Client: The target is quinol monooxygenase YgiN: MSEVHMVAVLYAKTGKEKELRNDLTVITEKSRKEEGNLEYDLFEDRNDPRRFVLIEHWRGATDQDRHHNQSDHIRHFHDNGDRNVERREAIYLLQKVV
The starting antibody Fv, numbered sequentially along each chain, is: VH: QVQLQESGPGLVKPSETLSLTCTVSGGSISESFSWWGWIRQPPGKGLEWIGSIFVGGYINYNPSLKSRVTISVDTSKNQFSLKMNSMTAADTAVYYCARDEEDYFPITPSVNSQLFGYWGQGTLVTVSS VL: QSALTQPPSVSGAPGQRVAISCTGSSANIGARSNVHWYQQLPRTAPKLLIYGNSKRPSGVPDRFSGSQSGTSASLVITGLQPEDEADYFCQSFDTSVFAAVFGTGTKVTVL

In silico complex, binder last:
């Protein structure tokens, strides 16, 4: 399987921006330690404090799937952190051009 | 609310190609960031995932069916489709279209469909001569 | 791709507790892939009942609960009601073949 590049945009519940930032910071730090992770970065939209962007780069689809389905930090987020997310605003599965 | 409806022939002859279409209403395939899938259920039996498509044509298939399955999307009609070649009696089943759960929180992004939150009503396809 | 194994049927009287097992392998549930559950009422499409091992979608009563341990998962229905009579399917992801896999299904009968 080829490398995986993806972007996720999460939108915080009003008044939960700091809490979501903290949740996603933990996810980012732990995801960078996973086998097959090449990049995992968290960004905040300068113009909308509710909008958070994750940029992911994985060696292969199996590595990304293991992250999504098996990792404790993602499971913990689903169990505890969804209280701070209003919606998934966008998901991009990307093909590298250059 | 998103609704899905399967359409296509209820009867297919052995060795012929099945062609099914799922029409989506209450939402947009081209403006969503969801996986759209096909799942089948032989009468009185369990469910089998056939494959799923993400907008832009990224597609995953069940390896056991991959050689004879094609999934496509027509964004202008807000539809996605299944073609399955070389049908046999073993392919007789109710065929469902489905959408990955998008409204669920907090679902991290996935490179494959994982969780089927919305289902069509299903359409029975019988393979018989 | 082998299905996840479930008992073909379980039964209980109204108000009782029933449990449905879902047994997988080291490539799916045993690899710690999430387990989801679907309810299928007679002649209808499946409906999501439990996701992420134990979470309930909005509108699903708290008498439905899920759990996972080792290579197996379980769906428990407490306070069994006549409308719970349905087929129940577990679902996970198999990492060796990169595919969603469903259970064989369990018919719940309310006596």
């Amino acid at each position: 399987m080829s490398e995986v590049h993806m972007v996720a945009v999460l939108y915080a519940k009003t008044g939960k921006e700091k809490e979501l930032r903290n949740d996603l910071t933990v996810i980012t730090e732990k995801s960078r330690k996973e086998e097959g992770n090449l990049e995992y970065d968290l960004f905040e939209d300068r113009n909308d404090p509710r909008r958070f962007v994750l940029i992911e780069h994985w060696r292969g689809a199996t590595d990304q799937d293991r992250h999504h389905n098996q990792s404790d930090h993602i499971r913990h987020f689903h169990d505890n952190g969804d209280r701070n997310v209003e919606r998934r605003e966008a998901i991009y599965l990307l093909q590298k051009v250059v | 609310q998103v609704q899905l409806q399967e359409s296509g022939p209820g009867l297919v002859k052995p060795s012929e190609t099945l062609s099914l279409t799922c029409t989506v209403s209450g939402g947009s395939i081209s403006e969503s960031f969801s996986w759209w899938g096909w799942i089948r259920q032989p009468p009185g039996k369990g469910l089998e995932w056939i494959g799923s498509i993400f907008v832009g044509g990224y597609i995953n298939y069940n390896p056991s069916l991959k050689s004879r399955v094609t999934i496509s999307v027509d964004t202008s009609k807000n539809q996605f489709s299944l073609k399955m070649n070389s049908m046999t009696a073993a392919d007789t089943a109710v065929y469902y279209c489905a959408r990955d759960e998008e409204d669920y929180f907090p679902i991290t992004p996935s490179v494959n469909s994982q969780l089927f939150g919305y289902w069509g009503q299903g359409t029975l396809v019988t393979v018989s001569s | 791709q082998s299905a996840l194994t479930q008992p073909p049927s379980v039964s209980g009287a109204p108000g009782q507790r029933v449990a449905i097992s879902c047994t997988g392998s080291s490539a799916n549930i045993g690899a710690r892939s999430n387990v989801h559950w679907y309810q299928q009422l007679p002649r209808t499409a499946p409906k999501l009942l439990i996701y992420g091992n134990s979470k309930r979608p909005s509108g699903v009563p708290d008498r439905f609960s899920g759990s996972q341990s080792g290579t197996s998962a379980s769906l428990v229905i407490t306070g069994l009601q006549p409308e719970d009579e349905a087929d129940y399917f577990c679902q996970s992801f198999d990492t060796s073949v990169f595919a969603a896999v469903f259970g064989t299904g369990t018919k719940v009968t309310v006596l």

Consultant: All structures and effects on binding here come from a prediction model, not from laboratory measurements.

Client: The first round is heavy-chain F105L/S110D. F105 grazes target H78 and R88, while S110 rests against target H68. What happens?

Consultant: Predicted binding is far weaker, and no reliable pose emerges. Burying a charged aspartate may be costly, but the substitutions are not separated here.

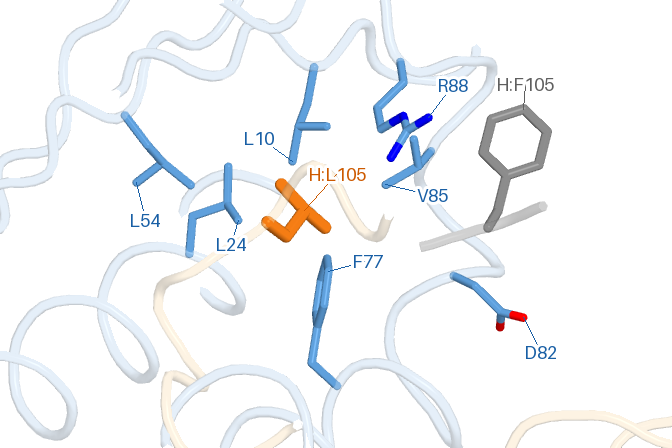
Heavy-chain F105L is overlaid on the earlier pose near target F77, V85 and R88, with the old side chain gray, the new orange and the target blue. Each close-up shows one of several predicted models, with close polar atoms joined by dashes; the description keeps to bonds found in a majority of the models.

Client: What about heavy-chain F33I/F105L? F33 lies against target E89, A90, I91 and Y92.

Consultant: The modelled interface deteriorates. I33 touches target R88, A90 and I91, and L105 makes a backbone hydrogen bond with R88. Losing either aromatic ring could be responsible.

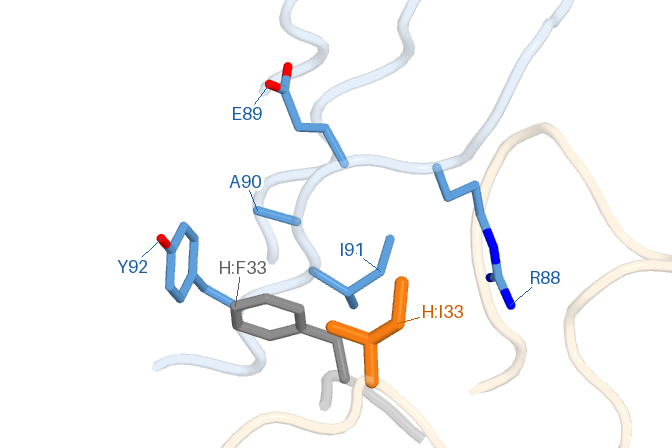
Heavy-chain F33I is shown beside target R88 through Y92.

Client: And light-chain S33T, where serine brushes target N69, Q70 and R75?

Consultant: It is a poorer predicted binder. Threonine only skims Q70, and heavy-chain contacts shift, with packing lost at target A8 and Y92 but gained at M6 and I27. These changes offer no clear explanation.

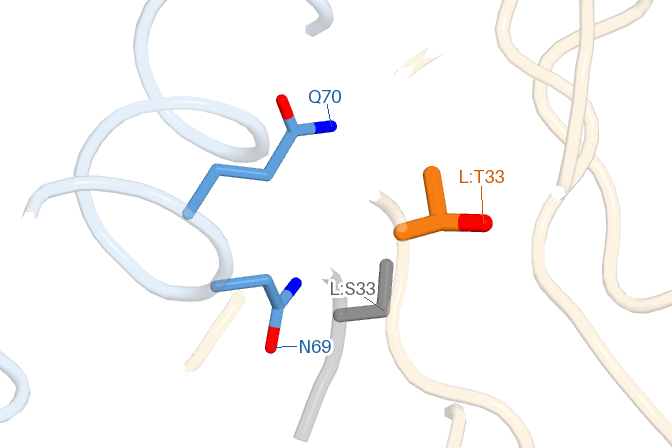
Light-chain S33T appears with target N69 and Q70.

Client: Heavy-chain P109, in CDR-H3, nestles against target M6, A8 and I91 and has a backbone hydrogen bond with Q64. How does P109L fare?

Consultant: It is predicted to bind much more weakly, with no dependable pose. Leucine's shape may fit this hydrophobic site poorly.

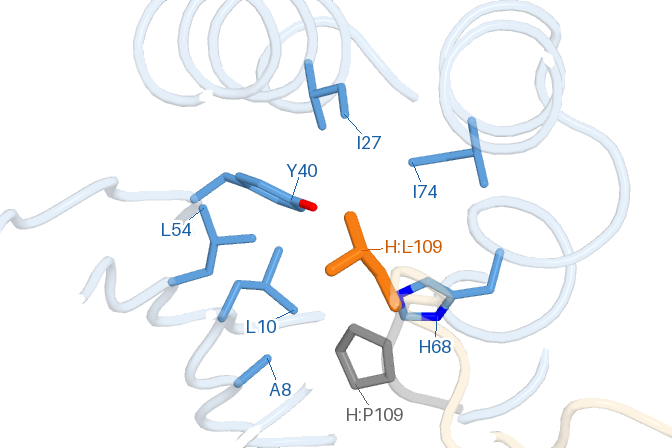
Heavy-chain P109L is shown among target A8, Y40, L54 and H68.

Client: And heavy-chain P109I, replacing the same proline?

Consultant: The modelled interaction gets stronger, making this the baseline. Isoleucine keeps target Q64 and I91, while heavy-chain I107 and T108 gain packing against target I27 and A8, respectively. Unlike leucine, isoleucine branches next to the backbone, which may help seat the loop.

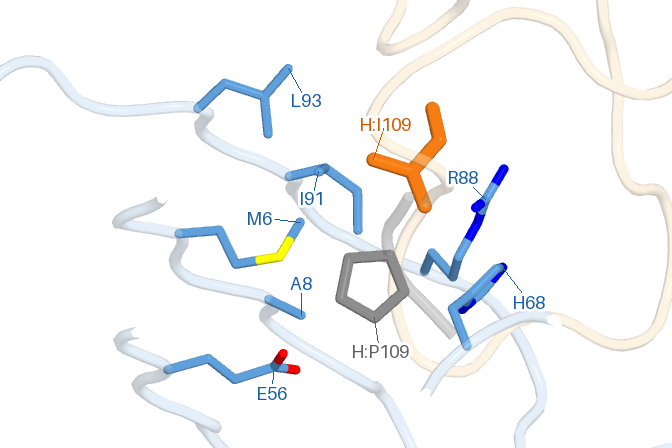
Heavy-chain P109I is shown among target M6, A8 and I91.

Client: Light-chain A31, in CDR-L1, has a backbone hydrogen bond with target Q70. What does A31G do?

Consultant: Predicted binding is weaker. The bond survives, so the cost may lie in glycine making the loop more flexible.

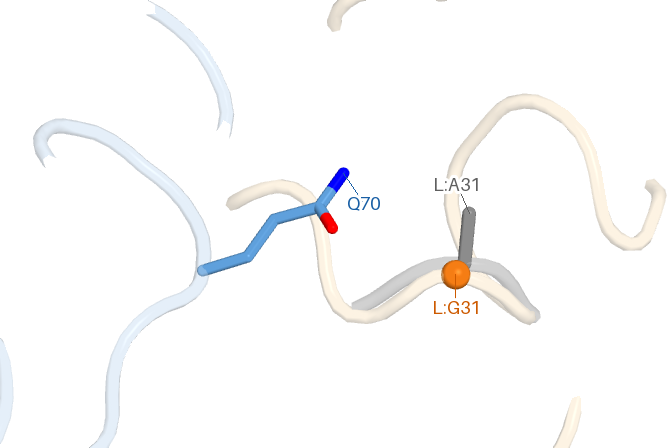
Light-chain A31G appears beside target Q70.

Client: Heavy-chain T108 touches target A8, hydrogen-bonds to H68 and has a backbone bond with R88. What comes of T108S?

Consultant: The modelled interface improves, and S108 joins the baseline. It keeps the R88 bond and hydrogen-bonds to target E56, while heavy-chain I107 gains a backbone bond with H68. Removing the methyl group plausibly lets the hydroxyl reach the carboxylate.

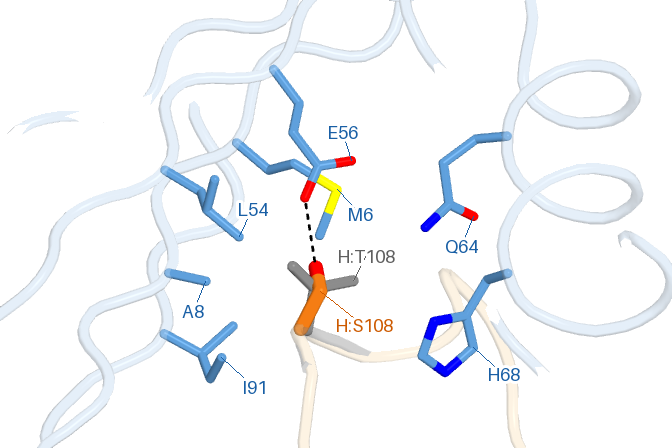
Heavy-chain T108S is shown with target A8, E56 and H68.

Client: What about heavy-chain S32G? This CDR-H1 serine has no lasting target contact.

Consultant: Predicted binding is essentially unchanged, so the baseline keeps serine. Glycine makes no stable contact either, although neighboring heavy-chain F33 picks up target E89.

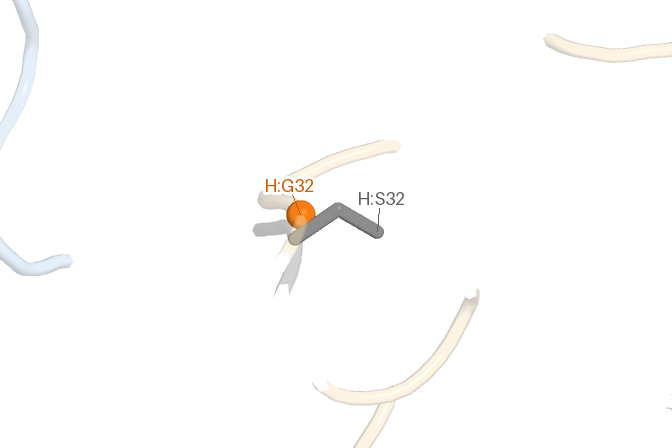
Heavy-chain S32G is shown with no target residue close enough to draw.

Client: Heavy-chain Y58, in CDR-H2, leans on target L93 and hydrogen-bonds to the backbone of L94. How does Y58R do?

Consultant: It is a far poorer predicted binder. Arginine still touches L93 but lacks the backbone bond, and heavy-chain S108 loses target E56. A flexible, charged side chain probably suits this strand less than tyrosine's ring and hydroxyl.

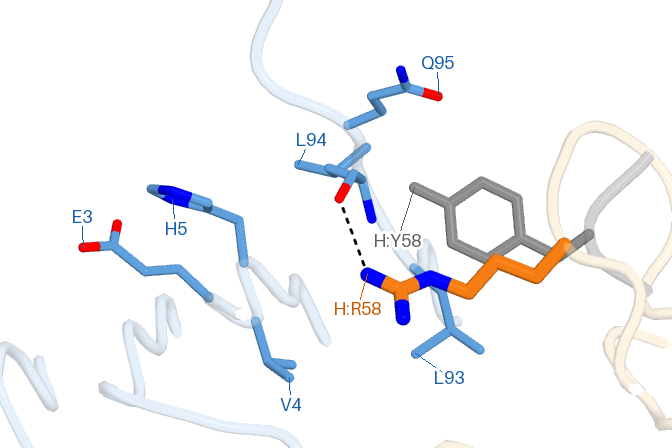
Heavy-chain Y58R appears near target L93, L94 and Q95.

Client: Heavy-chain W35 also rests on target L93. What happens with W35F?

Consultant: The modelled interaction gets weaker. Phenylalanine retains L93, but the bonds from heavy-chain I107 to target H68 and heavy-chain S108 to target E56 disappear. The larger ring may help support CDR-H3.

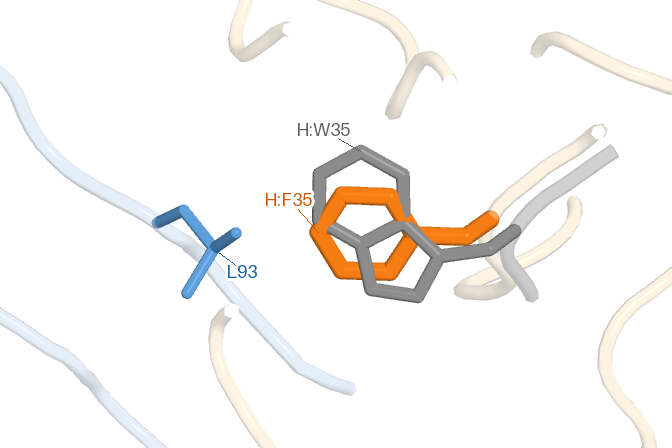
Heavy-chain W35F is shown against target L93.

Client: And heavy-chain S32G/F33L? S32 has no regular partner, and F33 currently contacts target A90 and I91.

Consultant: The pair is predicted to bind more tightly, and both enter the baseline. L33 keeps those contacts and adds target R88, G32 grazes I91, and heavy-chain E102 gains a hydrogen bond to target H68. Since S32G alone is neutral, leucine's fit along the strand probably drives the gain, perhaps helped by glycine.

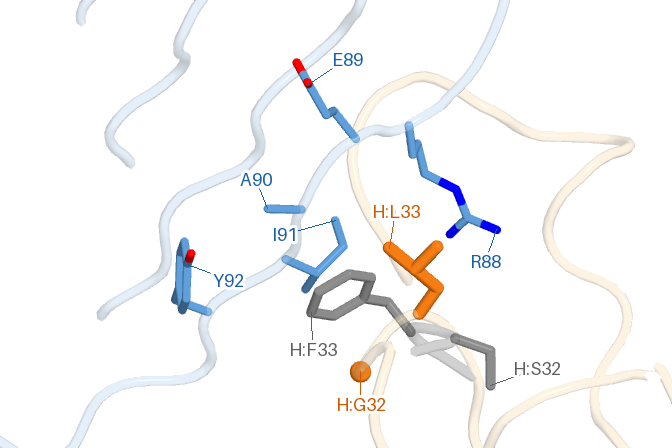
Heavy-chain S32G/F33L is shown along target R88 through Y92.

Client: Heavy-chain L33G/E102S changes that leucine and the glutamate bonded to target H68 and, through a backbone bond, R88. What follows?

Consultant: The modelled interface deteriorates sharply. G33 hardly reaches target R88 and I91, and S102 bonds to R88 but not H68. Heavy-chain F54 also loses I91. Reduced hydrophobic packing is a likely cost, though either substitution could contribute.

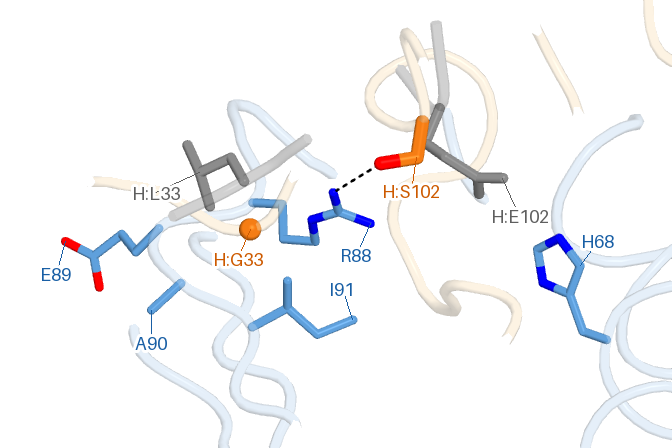
Heavy-chain L33G/E102S appears with target H68, R88, A90 and I91.

Client: How about heavy-chain W35I with light-chain A31N? The old residues contact target L93 and Q70, respectively.

Consultant: Predicted binding is much weaker. I35 has no persistent contact, N31 merely brushes Q70, and heavy-chain L33 slips off target R88 and A90. Both sites seem to suffer, so neither takes sole blame.

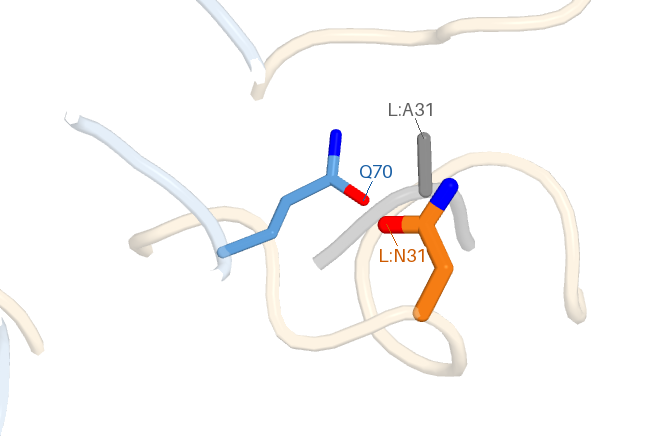
Light-chain A31N is shown beside target Q70.

Client: What does light-chain A31L do alone, given alanine's backbone bond with target Q70?

Consultant: This variant is predicted to bind more weakly. Leucine loses that contact, and light-chain R32 loses its bond to the Q70 backbone. Extra bulk may displace the loop.

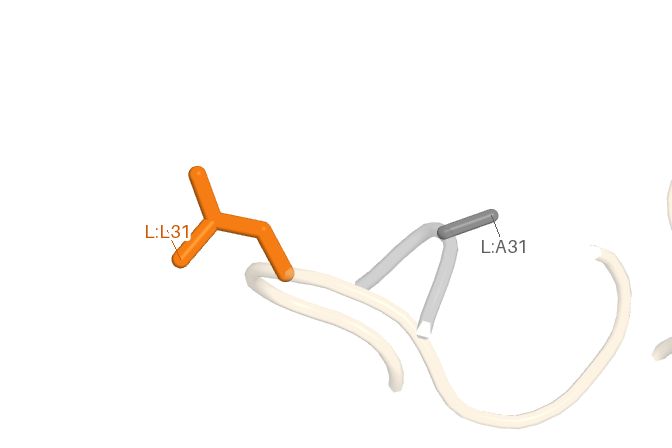
Light-chain A31L is shown with the old binder overlaid on the new pose and no target residue within drawing range.

Client: And heavy-chain E102D/S108N? E102 bonds to target H68, S108 to target E56, and both have backbone bonds with R88.

Consultant: The modelled interaction gets far weaker. D102 forms a salt bridge with R88, and N108 bonds to target Y40, E56, H67 and H68. However, heavy-chain D103 loses its own R88 bridge, and heavy-chain W35 leaves target L93. Together, the new polar contacts may come at the expense of the wider fit.

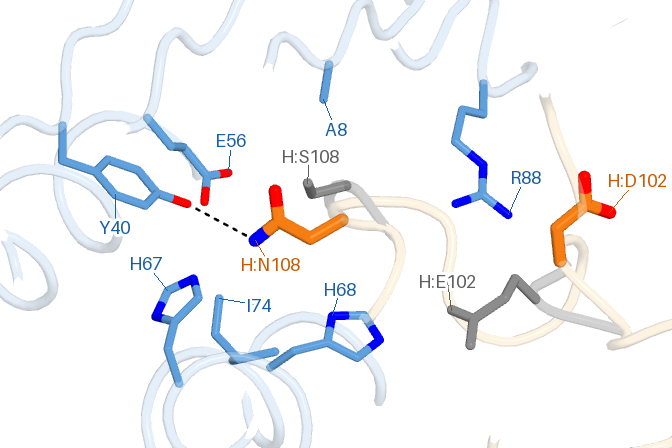
Heavy-chain E102D/S108N appears among target Y40, E56, H67, H68 and R88.

Client: Heavy-chain G32 just skims target I91. What about G32V?

Consultant: It is a poorer predicted binder. Valine finds no steady partner, and heavy-chain E102 trades its bond to target H68 for a salt bridge with R88. This loop position may accommodate glycine or serine more easily than a branched residue.

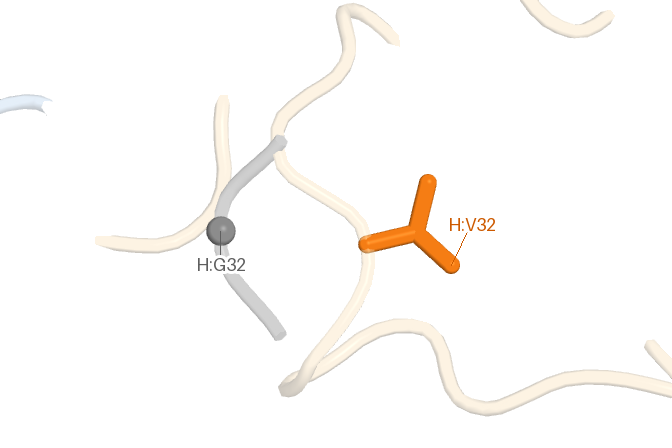
Heavy-chain G32V is shown with the old binder overlaid on the new pose and no target residue near enough to draw.

Client: This round pairs heavy-chain E102F with light-chain S33M. The glutamate bonds to target H68 and R88, and the serine lightly touches target Q70 and R75. The result?

Consultant: The modelled interface deteriorates greatly. F102 lies against R88 without either hydrogen bond, M33 meets target N69 and Q70, and heavy-chain D103 loses its R88 salt bridge. Disrupting that polar network may matter, but methionine's share is unknown.

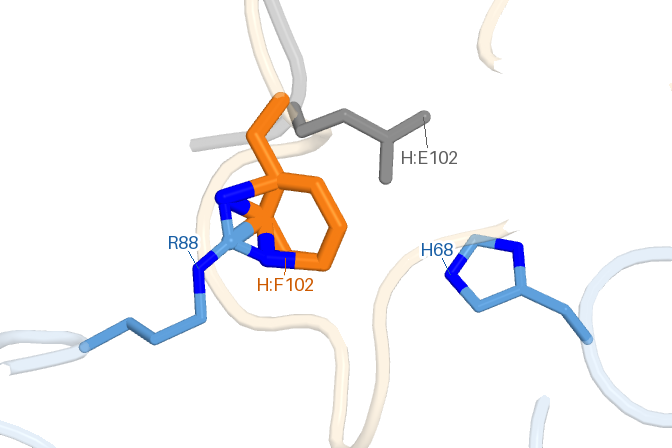
Heavy-chain E102F appears with target H68 and R88.

Client: Heavy-chain I109 contacts target I91 and Q64. What if I109P restores the proline?

Consultant: Predicted binding is weaker. Proline keeps both contacts and adds target M6, but heavy-chain L33 and D103 lose their hold on target R88. This again suggests that isoleucine helps by positioning the surrounding residues.

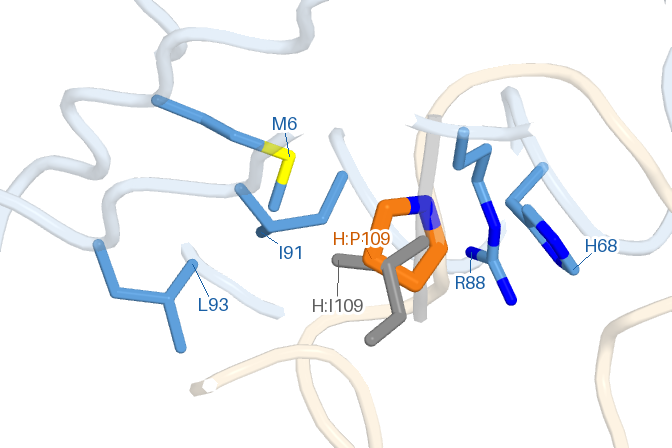
Heavy-chain I109P is shown with target M6, R88 and I91.

Client: Which design comes out best overall?

Consultant: The baseline carrying heavy-chain S32G/F33L/T108S/I109, with that isoleucine from P109I, is predicted to bind far more tightly than the start, with a confidently modelled interface: VH: QVQLQESGPGLVKPSETLSLTCTVSGGSISEGLSWWGWIRQPPGKGLEWIGSIFVGGYINYNPSLKSRVTISVDTSKNQFSLKMNSMTAADTAVYYCARDEEDYFPISISVNSQLFGYWGQGTLVTVSS VL: QSALTQPPSVSGAPGQRVAISCTGSSANIGARSNVHWYQQLPRTAPKLLIYGNSKRPSGVPDRFSGSQSGTSASLVITGLQPEDEADYFCQSFDTSVFAAVFGTGTKVTVL

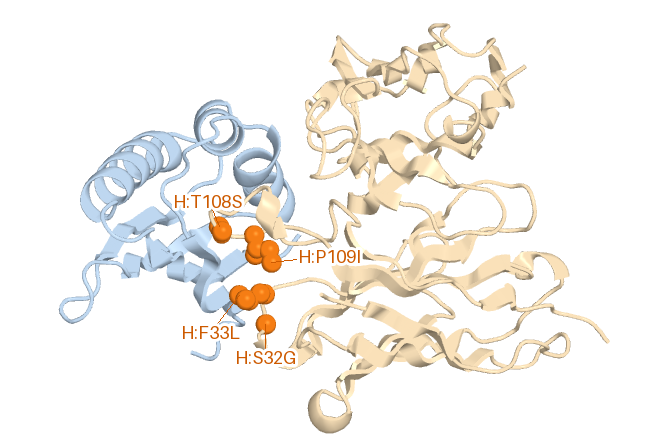
The whole final complex shows the target in pale blue, the binder in pale orange and the side chains that differ from the start as orange spheres.

Client: What does this target want from a binder?

Consultant: The predictions favor hydrophobic cover over target A90, I91 and L93, supplied by heavy-chain L33 and the aromatic W35, F54 and Y58. In heavy-chain CDR-H3, they favor a small hydroxyl at 108 for target E56, isoleucine at 109 against target I91, and the acidic E102 and D103 around target H68 and R88. Heavy-chain F105, P106 and I107 gather around target H78.

On the light-chain side, alanine is preferred at 31, beside target Q70, and serine at 33, while R32 and K55 form salt bridges with target D72 and D79.

The predictions argue against shrinking heavy-chain W35, or placing arginine at heavy-chain 58, leucine at 109 or valine at 32. They also caution against adding local contacts at the cost of the established packing and polar network.